Reshaping an antibody interface against a Vibrio transglycosylase

The binder covers a largely hydrophobic surface of helices and neighbouring loops on a transglycosylase SLT domain-containing protein from Vibrio parahaemolyticus. It is an antibody Fv, made of a heavy and a light variable domain. All structures and binding outcomes here come from prediction, and none has been measured.

Target sequence: TESSFNPYAVSWANAYGLMQVVPKTAGRDVFKLVKKRSGQPSPEYLFNPENNIDTGTAYFYILKNRYLREVRHPTSLEYSMISAYNGGTGGVLNTFQRSDRKRAMQDLNSLQPNQVYWALTKKHPNAEARRYL

Starting Fv: VH: DVQLQESGPSLVKPSQTLSLTCSVTGDSILVNVWSWIRKFPGNRLEYMGYVALFGYTSYNPSLKSRISITRDTSKNQYYLDLNSVTTEDTATYYCANLFRGYWGQGTLVTVSA VL: DIVLTQSPATLSVTPGNSVSLSCRASQSVSSVLHWYQQKSHESPRLLIKYASTRASGIPSRFSGSGSGTDFTLSINSVETEDFGMYFCQQFGSKTLTFGGGTKLEIK

This is the structural model for those sequences.
């Protein structure tokens, strides 16, 4: 996939900047859990490339260390983090079990990484997330 | 500590494809922005492009018809392919994370018949 | 593309003296301008981010100023280890560009 270098990019899904951070979800989580701030980052904050990359990177590690920590295989974790970054943790969970996190993690962990990959690319409820694995 | 290391041929013939590898240790290439920069004889630096999250790429428009930057997250490596090279592509090539200030040591590539 | 013009091309200075290096942009880049140092046979080293913020580990004798189109890197009391090339770099547009560099050499 190819795109222009554009620190001011805004997608139709309200994702901002070089790492396409969504203020109300990824940004809010980073502010709450890493920056210890209320609210969410402004568009101006996210248009700054350093802030944008810092925020996106922090959110990736929140996914790794908090929301998806129960994913056991490193490769499956990587696929799940990429999918969750684009479509949210809820979408990853719903690919495997609707509204049952514990069961979703059990199902995910029962699969080989290539099976997790196919599930996320073929069954994820968010079409955008399916395209970015 | 984060380290970047370029590898690949030092000599490429005109019209061939120049292919380089950047190996990254100490940080994951899944996130952040990972760039290729070159320095020509005479000390002129040129941004070539980057690869980022989800495999998104951005290329210098002057190179867009000839350049490809890809990655292999399982090896924590990213790559430069520059097609149809001429002697004007002789330069020292660097991989870099420009926003974190990390650069590789650079590798001189000479394009000569 | 935004052209960055650095002047002078070469600047000779006796250690202990202070210098200023100029970078002028063909269009406004706001404050989205970085300064790099590159010594012989080394990779570029980030000195100043966003026109005026020193990068981690950079001595306080380095400072940056300016916005829009005119930018200055100042080195107070130049030390022998400071000799080498200095580049400005902008990313306030779709394509990153670098200036042509200023060589700082011993007088």
């Amino acid at each position: 996939t190819e795109s222009s270098f554009n620190p001011y990019a805004v997608s139709w899904a309200n994702a901002y900047g070089l790492m396409q951070v969504v203020p109300k979800t990824a940004g809010r989580d980073v502010f709450k859990l890493v920056k210890k701030r209320s609210g969410q980052p402004s568009p101006e904050y996210l248009f700054n490339p350093e802030n944008n990359i810092d925020t996106g990177t922090a959110y990736f590690y929140i996914l790794k260390n908090r929301y998806l920590r129960e994913v056991r295989h490193p490769t499956s974790l990587e696929y799940s983090m990429i999918s969750a970054y684009n479509g949210g943790t809820g979408g990853v969970l719903n690919t495997f079990q609707r509204s049952d996190r514990k069961r979703a993690m059990q199902d995910l962990n029962s699969l080989q990484p290539n099976q997790v990959y196919w599930a996320l690319t073929k069954k994820h409820p968010n079409a955008e997330a399916r395209r970015y694995l | 500590d984060v380290q970047l290391q370029e590898s690949g041929p030092s000599l490429v013939k005109p019209s061939q494809t120049l292919s380089l590898t950047c190996s990254v240790t100490g940080d994951s290439i899944l996130v952040n922005v990972w760039s290729w920069i070159r320095k020509f004889p005479g000390n002129r630096l040129e941004y070539m492009g980057y690869v980022a999250l989800f495999g998104y790429t951005s290329y210098n428009p002057s190179l867009k018809s000839r350049i490809s930057i890809t990655r292999d997250t399982s090896k924590n490596q990213y790559y430069l392919d520059l097609n149809s090279v001429t002697t004007e592509d002789t330069a020292t090539y660097y991989c870099a994370n420009l926003f974190r200030g990390y650069w590789g040591q650079g590798t001189l590539v000479t394009v000569s018949a | 593309d935004i052209v960055l013009t650095q002047s002078p091309a070469t600047l000779s200075v006796t250690p202990g003296n202070s210098v200023s290096l100029s970078c002028r942009a063909s269009q406004s880049v706001s404050s989205v301008l970085h300064w790099y140092q590159q010594k012989s046979h080394e990779s570029p080293r980030l000195l100043i981010k966003y026109a005026s913020t020193r990068a981690s580990g950079i001595p306080s004798r380095f400072s940056g100023s300016g916005s829009g189109t005119d930018f200055t890197l100042s080195i107070n009391s130049v030390e022998t280890e400071d000799f080498g090339m200095y580049f400005c770099q902008q990313f306030g547009s779709k394509t990153l560009t670098f200036g042509g560099g200023t060589k700082l050499e011993i007088k």

Binder residues carry H: or L: for the heavy or light chain, and target residues have no prefix. Numbering is sequential along each chain rather than by an antibody scheme. Each design is made from and compared with the parent, the best sequence so far. Substitutions come in pairs, so each outcome belongs to the pair.

Design 1 changes H:Phe54 to Leu and L:Ser93 to Trp. The phenylalanine, in CDR-H2, rests against Ile82 and Tyr85, while the CDR-L3 serine grazes Phe5 and Pro7. The design comes out behind in the prediction and cannot be placed reliably on the target. Leucine may cover the helix less well than a ring, or tryptophan may crowd the target loop.

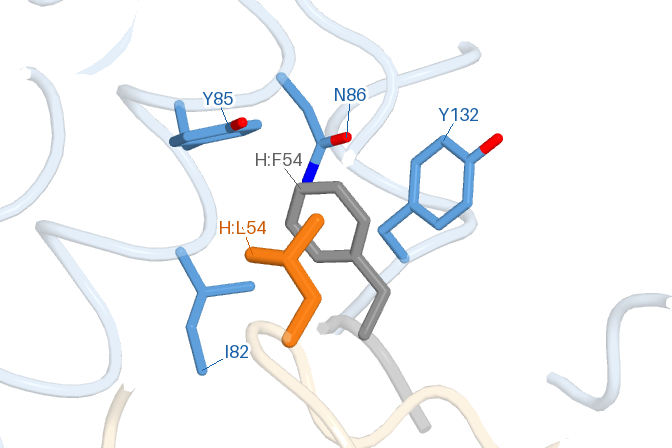
H:Phe54 to Leu near Ile82 and Tyr85, with the old side chain gray, the new one orange and target residues blue. Throughout, dashed lines are the polar contacts of just the one model drawn; the text goes by what most predictions agree on, which may be fewer bonds.

Design 2 changes H:Leu30 to Arg in CDR-H1 and H:Leu53 to Tyr in CDR-H2. Both leucines touch Phe60, and H:Leu53 also meets Met19 and Tyr85. The pair is predicted to be deleterious, leaving the binding geometry uncertain. A charge or a larger, hydroxyl-bearing ring could be hard to accommodate on this nonpolar patch.

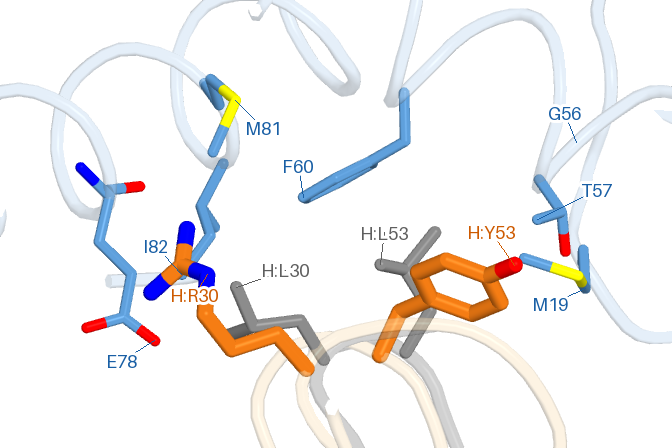
H:Leu30 to Arg and H:Leu53 to Tyr, overlaid on the parent's pose near Met19, Phe60 and Ile82.

Design 3 combines H:Val33 to Gly with L:Ser93 to Gln. The CDR-H1 valine lies against Ile53, and the serine sits lightly on Phe5 and Pro7. This Fv is predicted to bind more weakly. No dependable complex emerges, but glycine removes a hydrophobic side chain and may also loosen the loop.

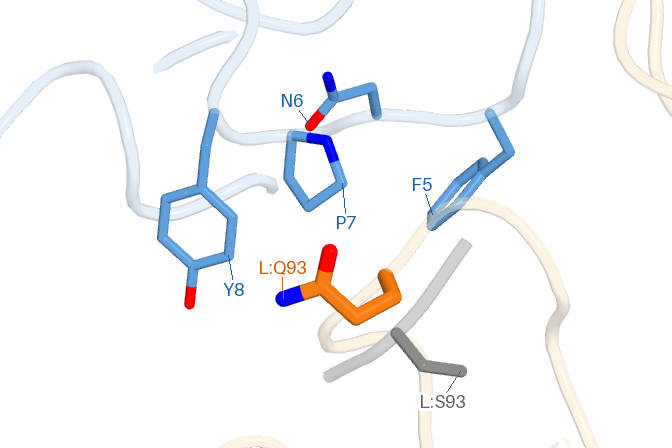
L:Ser93 to Gln, overlaid on the parent's pose beside Phe5, Asn6, Pro7 and Tyr8.

Design 4 changes H:Asp27 to Tyr and H:Thr57 to Tyr. The CDR-H1 aspartate has no consistent target partner, whereas the CDR-H2 threonine hydrogen-bonds to Ser3 through its backbone. The modelled interface deteriorates, and its contacts cannot be trusted. Backbone bonds can survive a substitution, though a bulky ring might disturb the alignment they need.

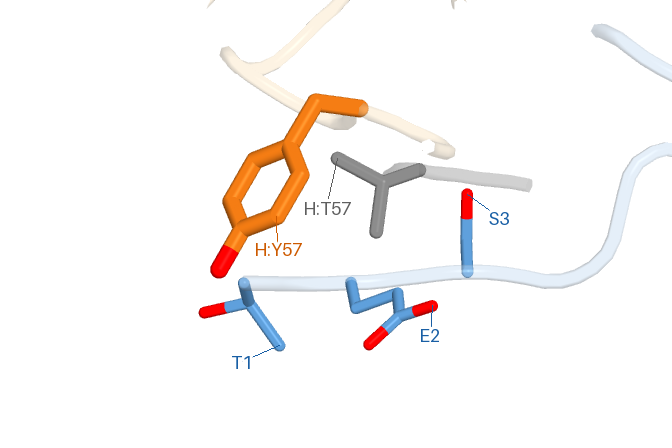
H:Thr57 to Tyr beside Thr1, Glu2 and Ser3.

Design 5 pairs H:Asp27 to Tyr with H:Leu30 to Val. Of the original residues, only the leucine steadily touches the target, at Phe60. The prediction puts the design behind the parent, without a convincing placement. Valine may be too short to reach Phe60, although the tyrosine could also be responsible.

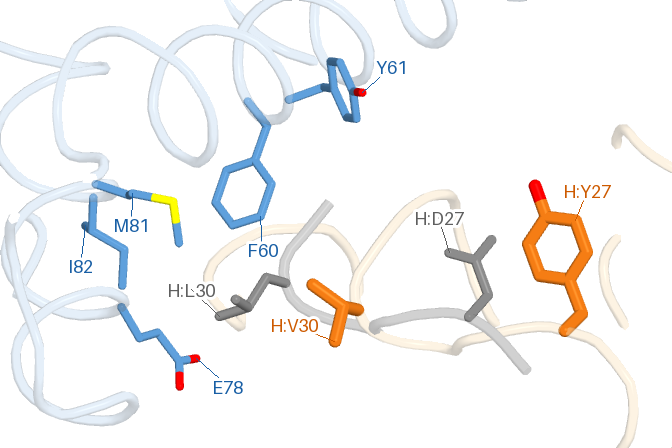
H:Leu30 to Val and H:Asp27 to Tyr, with Phe60, Tyr61 and Glu78.

Design 6 changes H:Asp27 to His and H:Val31 to Ile, both in CDR-H1. The aspartate makes no lasting contact, while the valine nestles against Thr57 and Phe60. Predicted binding weakens, and the Fv's position is unresolved. The extra carbon of isoleucine may not fit, or the aspartate may matter in a way its contacts do not show.

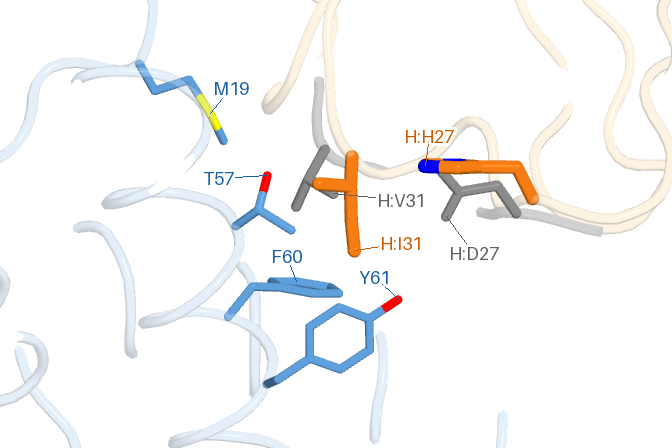
H:Val31 to Ile and H:Asp27 to His, with Thr57, Phe60 and Tyr61.

Design 7 changes H:Asn32 to Leu in CDR-H1 and H:Tyr59 to Arg in CDR-H2. The asparagine touches Ile53, and the tyrosine has no regular partner. These substitutions are predicted to be deleterious. Leucine would seem a natural neighbour for Ile53, and with no reliable complex to inspect, the loss goes unexplained.

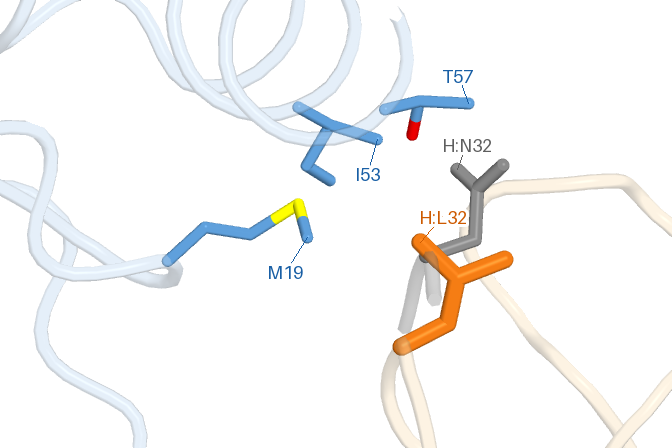
H:Asn32 to Leu near Met19, Ile53 and Thr57.

Design 8 changes H:Ala52 to Lys and H:Leu53 to Ile, neighbours in CDR-H2. The alanine makes no steady contact, while the leucine meets Met19, Phe60 and Tyr85. The design is predicted to bind much more tightly and becomes the parent. H:Lys52 hydrogen-bonds to the backbone of Leu18, H:Ile53 keeps the leucine's partners, and H:Val31 now reaches Tyr61. The long lysine plausibly adds a polar anchor while isoleucine preserves the hydrophobic fit beside it.

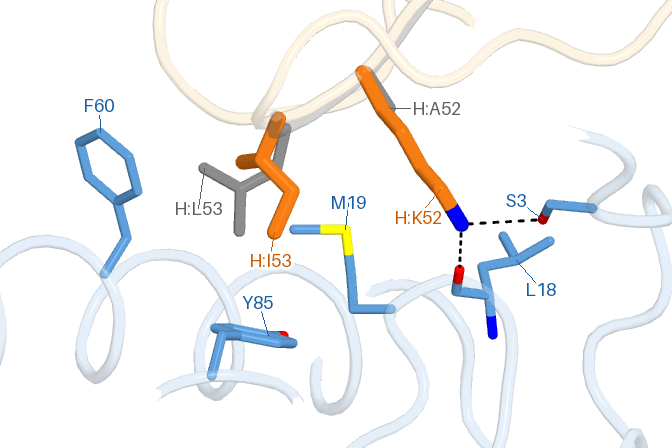
H:Ala52 to Lys and H:Leu53 to Ile near Leu18, Met19, Phe60 and Tyr85, with the earlier binder overlaid on the new pose.

Design 9 changes H:Tyr50 to Trp in CDR-H2 and H:Phe99 to Leu in CDR-H3. Both original rings contact Phe5, and H:Phe99 also covers Leu18, Pro49 and Ile53. The modelled interface deteriorates. Tryptophan still meets Phe5, but leucine retains only Pro49 and Ile53, suggesting that it cannot span the surface the phenylalanine covers. An added backbone hydrogen bond between H:Thr57 and Ser3 does not make up the difference.

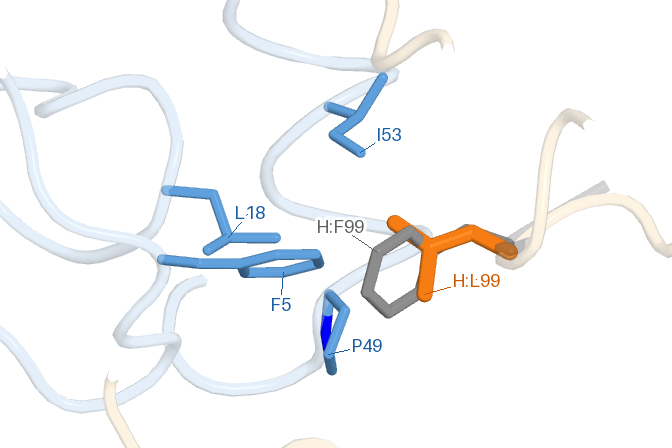
H:Phe99 to Leu among Phe5, Leu18, Pro49 and Ile53.

Design 10 combines H:Phe54 to Tyr with L:Tyr50 to Trp. In this parent, the phenylalanine sits among Phe60, Met81, Ile82 and Tyr85, and the CDR-L2 tyrosine lies against Asn48 and Pro49. The design comes out far behind in the prediction, with no credible binding arrangement. Burying a hydroxyl in a hydrophobic pocket may be costly, as may enlarging the light-chain ring.

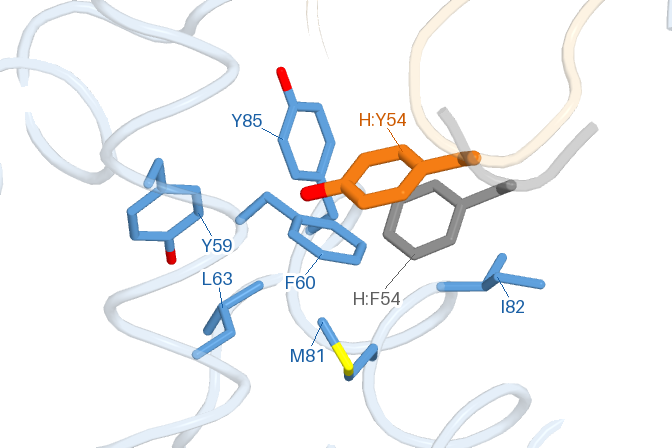
H:Phe54 to Tyr, overlaid on the parent's pose among Phe60, Met81, Ile82 and Tyr85.

Design 11 changes H:Phe54 to Met and L:Ser30 to Arg. The phenylalanine occupies the pocket just described, and the CDR-L1 serine has no consistent contact. Binding is predicted to be much weaker, and the complex is poorly defined. Flexible methionine may be a poor stand-in for a rigid ring, though the arginine's part cannot be separated.

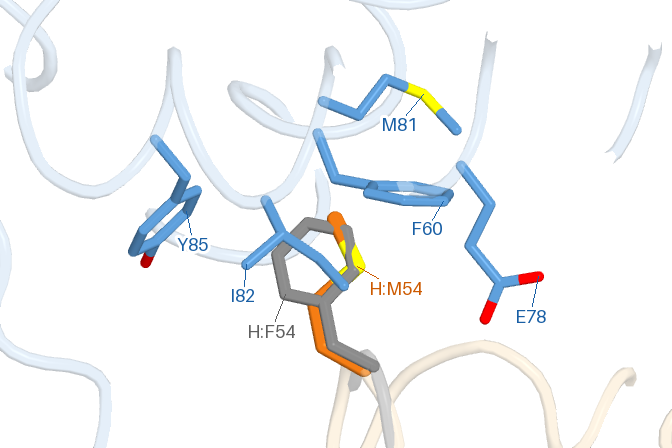
H:Phe54 to Met with Phe60, Met81, Ile82 and Tyr85.

Design 12 changes H:Tyr56 to Thr and H:Ser58 to Val in CDR-H2. The tyrosine leans on Thr1, while the serine touches Ser3 and hydrogen-bonds to its backbone. The pair is predicted to be strongly deleterious, and no trustworthy placement results. Valine lacks the hydroxyl for that bond and threonine offers less surface than tyrosine, so either could loosen the hold on this end of the target.

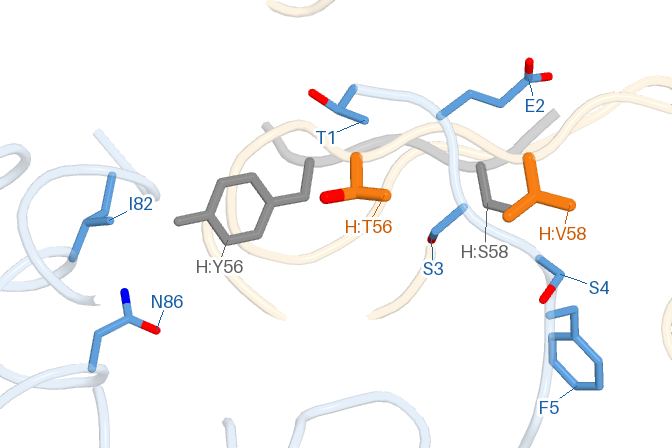
H:Tyr56 to Thr and H:Ser58 to Val along the target segment from Thr1 to Phe5.

Design 13 changes H:Lys52 to Arg and H:Ile53 to Val. The lysine bonds to the Leu18 backbone, and the isoleucine contacts Met19, Phe60 and Tyr85. The modelled interface deteriorates sharply, leaving the new contacts unknown. Both substitutions preserve chemical class, which suggests that size and shape matter here: arginine has a broader tip, and valine fills less space.

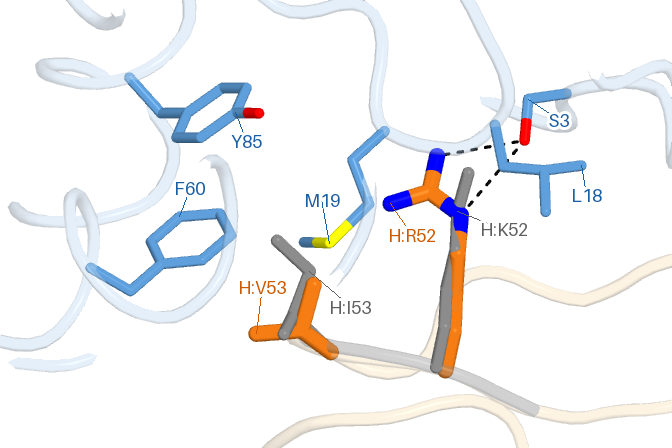
H:Lys52 to Arg and H:Ile53 to Val near Leu18, Met19, Phe60 and Tyr85.

Design 14 changes H:Tyr50 to Phe and L:Ser93 to Ile. The tyrosine rests on Phe5, and the serine brushes Phe5 and Asn6. The design comes out ahead in the prediction, and both substitutions carry forward into the new parent. Their own contacts are essentially unchanged. Elsewhere, L:Ser30 gains a hydrogen bond to Tyr8, L:Tyr50 gains one to Glu50, and L:Val32 replaces L:Tyr50 against Pro49. Less polar surroundings for Phe5 may let the light chain settle differently, but that link is indirect.

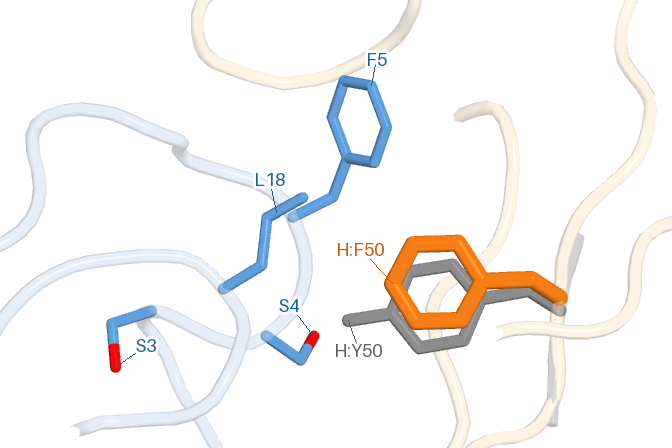
H:Tyr50 to Phe beside Ser3, Ser4, Phe5 and Leu18.

Design 15 pairs H:Ser58 to Gly with L:Thr95 to Ser. H:Ser58 now lies against Phe5, which the CDR-L3 threonine only skims. The Fv is predicted to bind far more weakly. L:Ser95 meets Phe5, but the glycine makes only glancing contact and the binder shifts. H:Leu30 leaves Phe60 for Glu78 and Ile82, H:Ser28 bonds to Glu78, and H:Val31 loses Thr57 and Tyr61. A more flexible CDR-H2 may permit this slide, whose new contacts do not offset the losses.

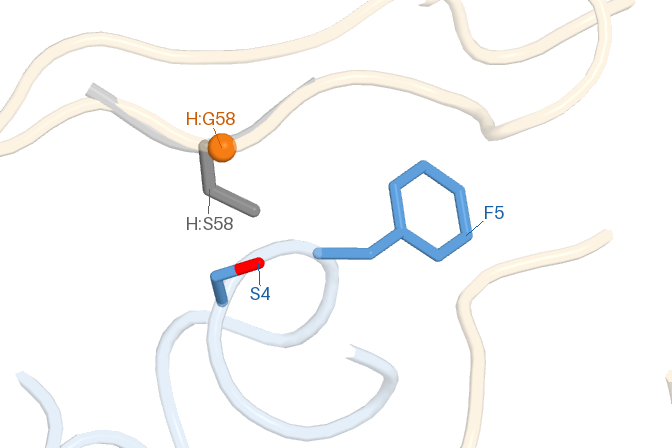
H:Ser58 to Gly near Ser4 and Phe5, with the earlier binder overlaid on the new pose.

Design 16 pairs H:Ser58 to Gly with L:Leu96 to Tyr in CDR-L3. Both original side chains contact Phe5. The design falls behind the parent in the prediction. The tyrosine keeps that contact, but glycine merely grazes Glu2, Ser3 and Phe5, and L:Tyr50 trades a hydrogen bond to Glu50 for contact with Pro49. Reduced support for Phe5 could explain both designs containing H:Gly58, although neither tests it alone.

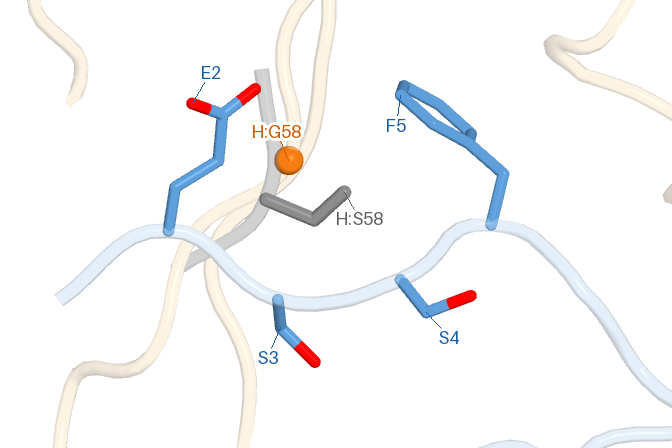
H:Ser58 to Gly beside Glu2, Ser3, Ser4 and Phe5.

Design 17 changes H:Tyr59 to Leu and L:Thr95 to Ser. The tyrosine has no stable contact, and the threonine lightly touches Phe5. The pair is predicted to be neutral, so the parent stays. Leucine reaches Glu2, serine remains at the fringe of Phe5, and H:Asn32 exchanges its Ile53 contact for a backbone hydrogen bond to Thr57. These changes may be minor or may cancel out.

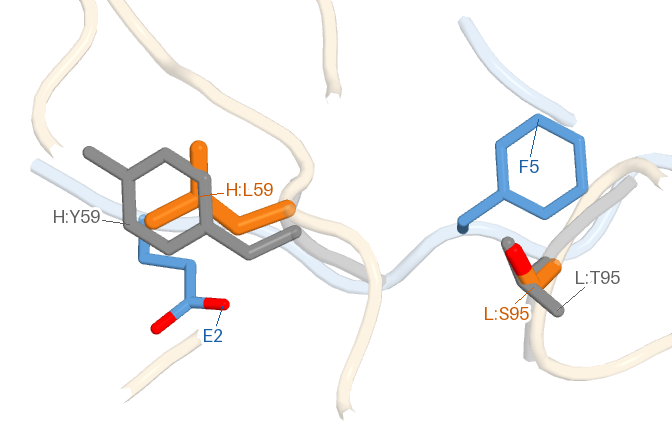
H:Tyr59 to Leu and L:Thr95 to Ser with Glu2 and Phe5.

The best overall is design 14, carrying H:Tyr50 to Phe, H:Ala52 to Lys, H:Leu53 to Ile and L:Ser93 to Ile. It comes out far ahead of the starting Fv in the prediction, though confidence in its modelled interface is moderate.

Final Fv: VH: DVQLQESGPSLVKPSQTLSLTCSVTGDSILVNVWSWIRKFPGNRLEYMGFVKIFGYTSYNPSLKSRISITRDTSKNQYYLDLNSVTTEDTATYYCANLFRGYWGQGTLVTVSA VL: DIVLTQSPATLSVTPGNSVSLSCRASQSVSSVLHWYQQKSHESPRLLIKYASTRASGIPSRFSGSGSGTDFTLSINSVETEDFGMYFCQQFGIKTLTFGGGTKLEIK

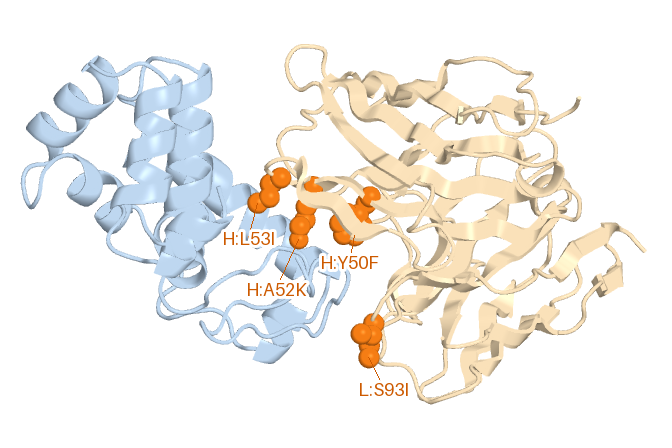
The final complex, with the target pale blue, the binder pale orange and side chains that differ from the start as orange spheres.

Against this target, the predictions favor closely fitted hydrophobic side chains with polar anchors beside them. The patch formed by Met19, Phe60, Met81, Ile82 and Tyr85 takes aliphatic H:Leu30, H:Val31 and H:Ile53 together with the plain ring of H:Phe54, while H:Lys52 reaches the Leu18 backbone. H:Phe99 spans Leu18, Pro49 and Ile53, supported at Ile53 by H:Asn32 and H:Val33. Around Phe5, the favored setting is mostly nonpolar, with H:Phe50, L:Phe91 and L:Leu96, a small H:Ser58, and L:Ile93 at the margin. The light chain adds a salt bridge from L:Lys49 to Glu50, and hydrogen bonds from L:Tyr50 to Asn48 and Glu50 and from L:Ser30 to Tyr8.

Within the limits of paired substitutions, the predictions argue against replacing H:Phe54, shrinking H:Phe99, putting glycine at H:33 or H:58, and bringing charge or extra bulk onto the Phe60 patch. At H:52 and H:53, they favor lysine and isoleucine together, even over the chemically similar arginine and valine.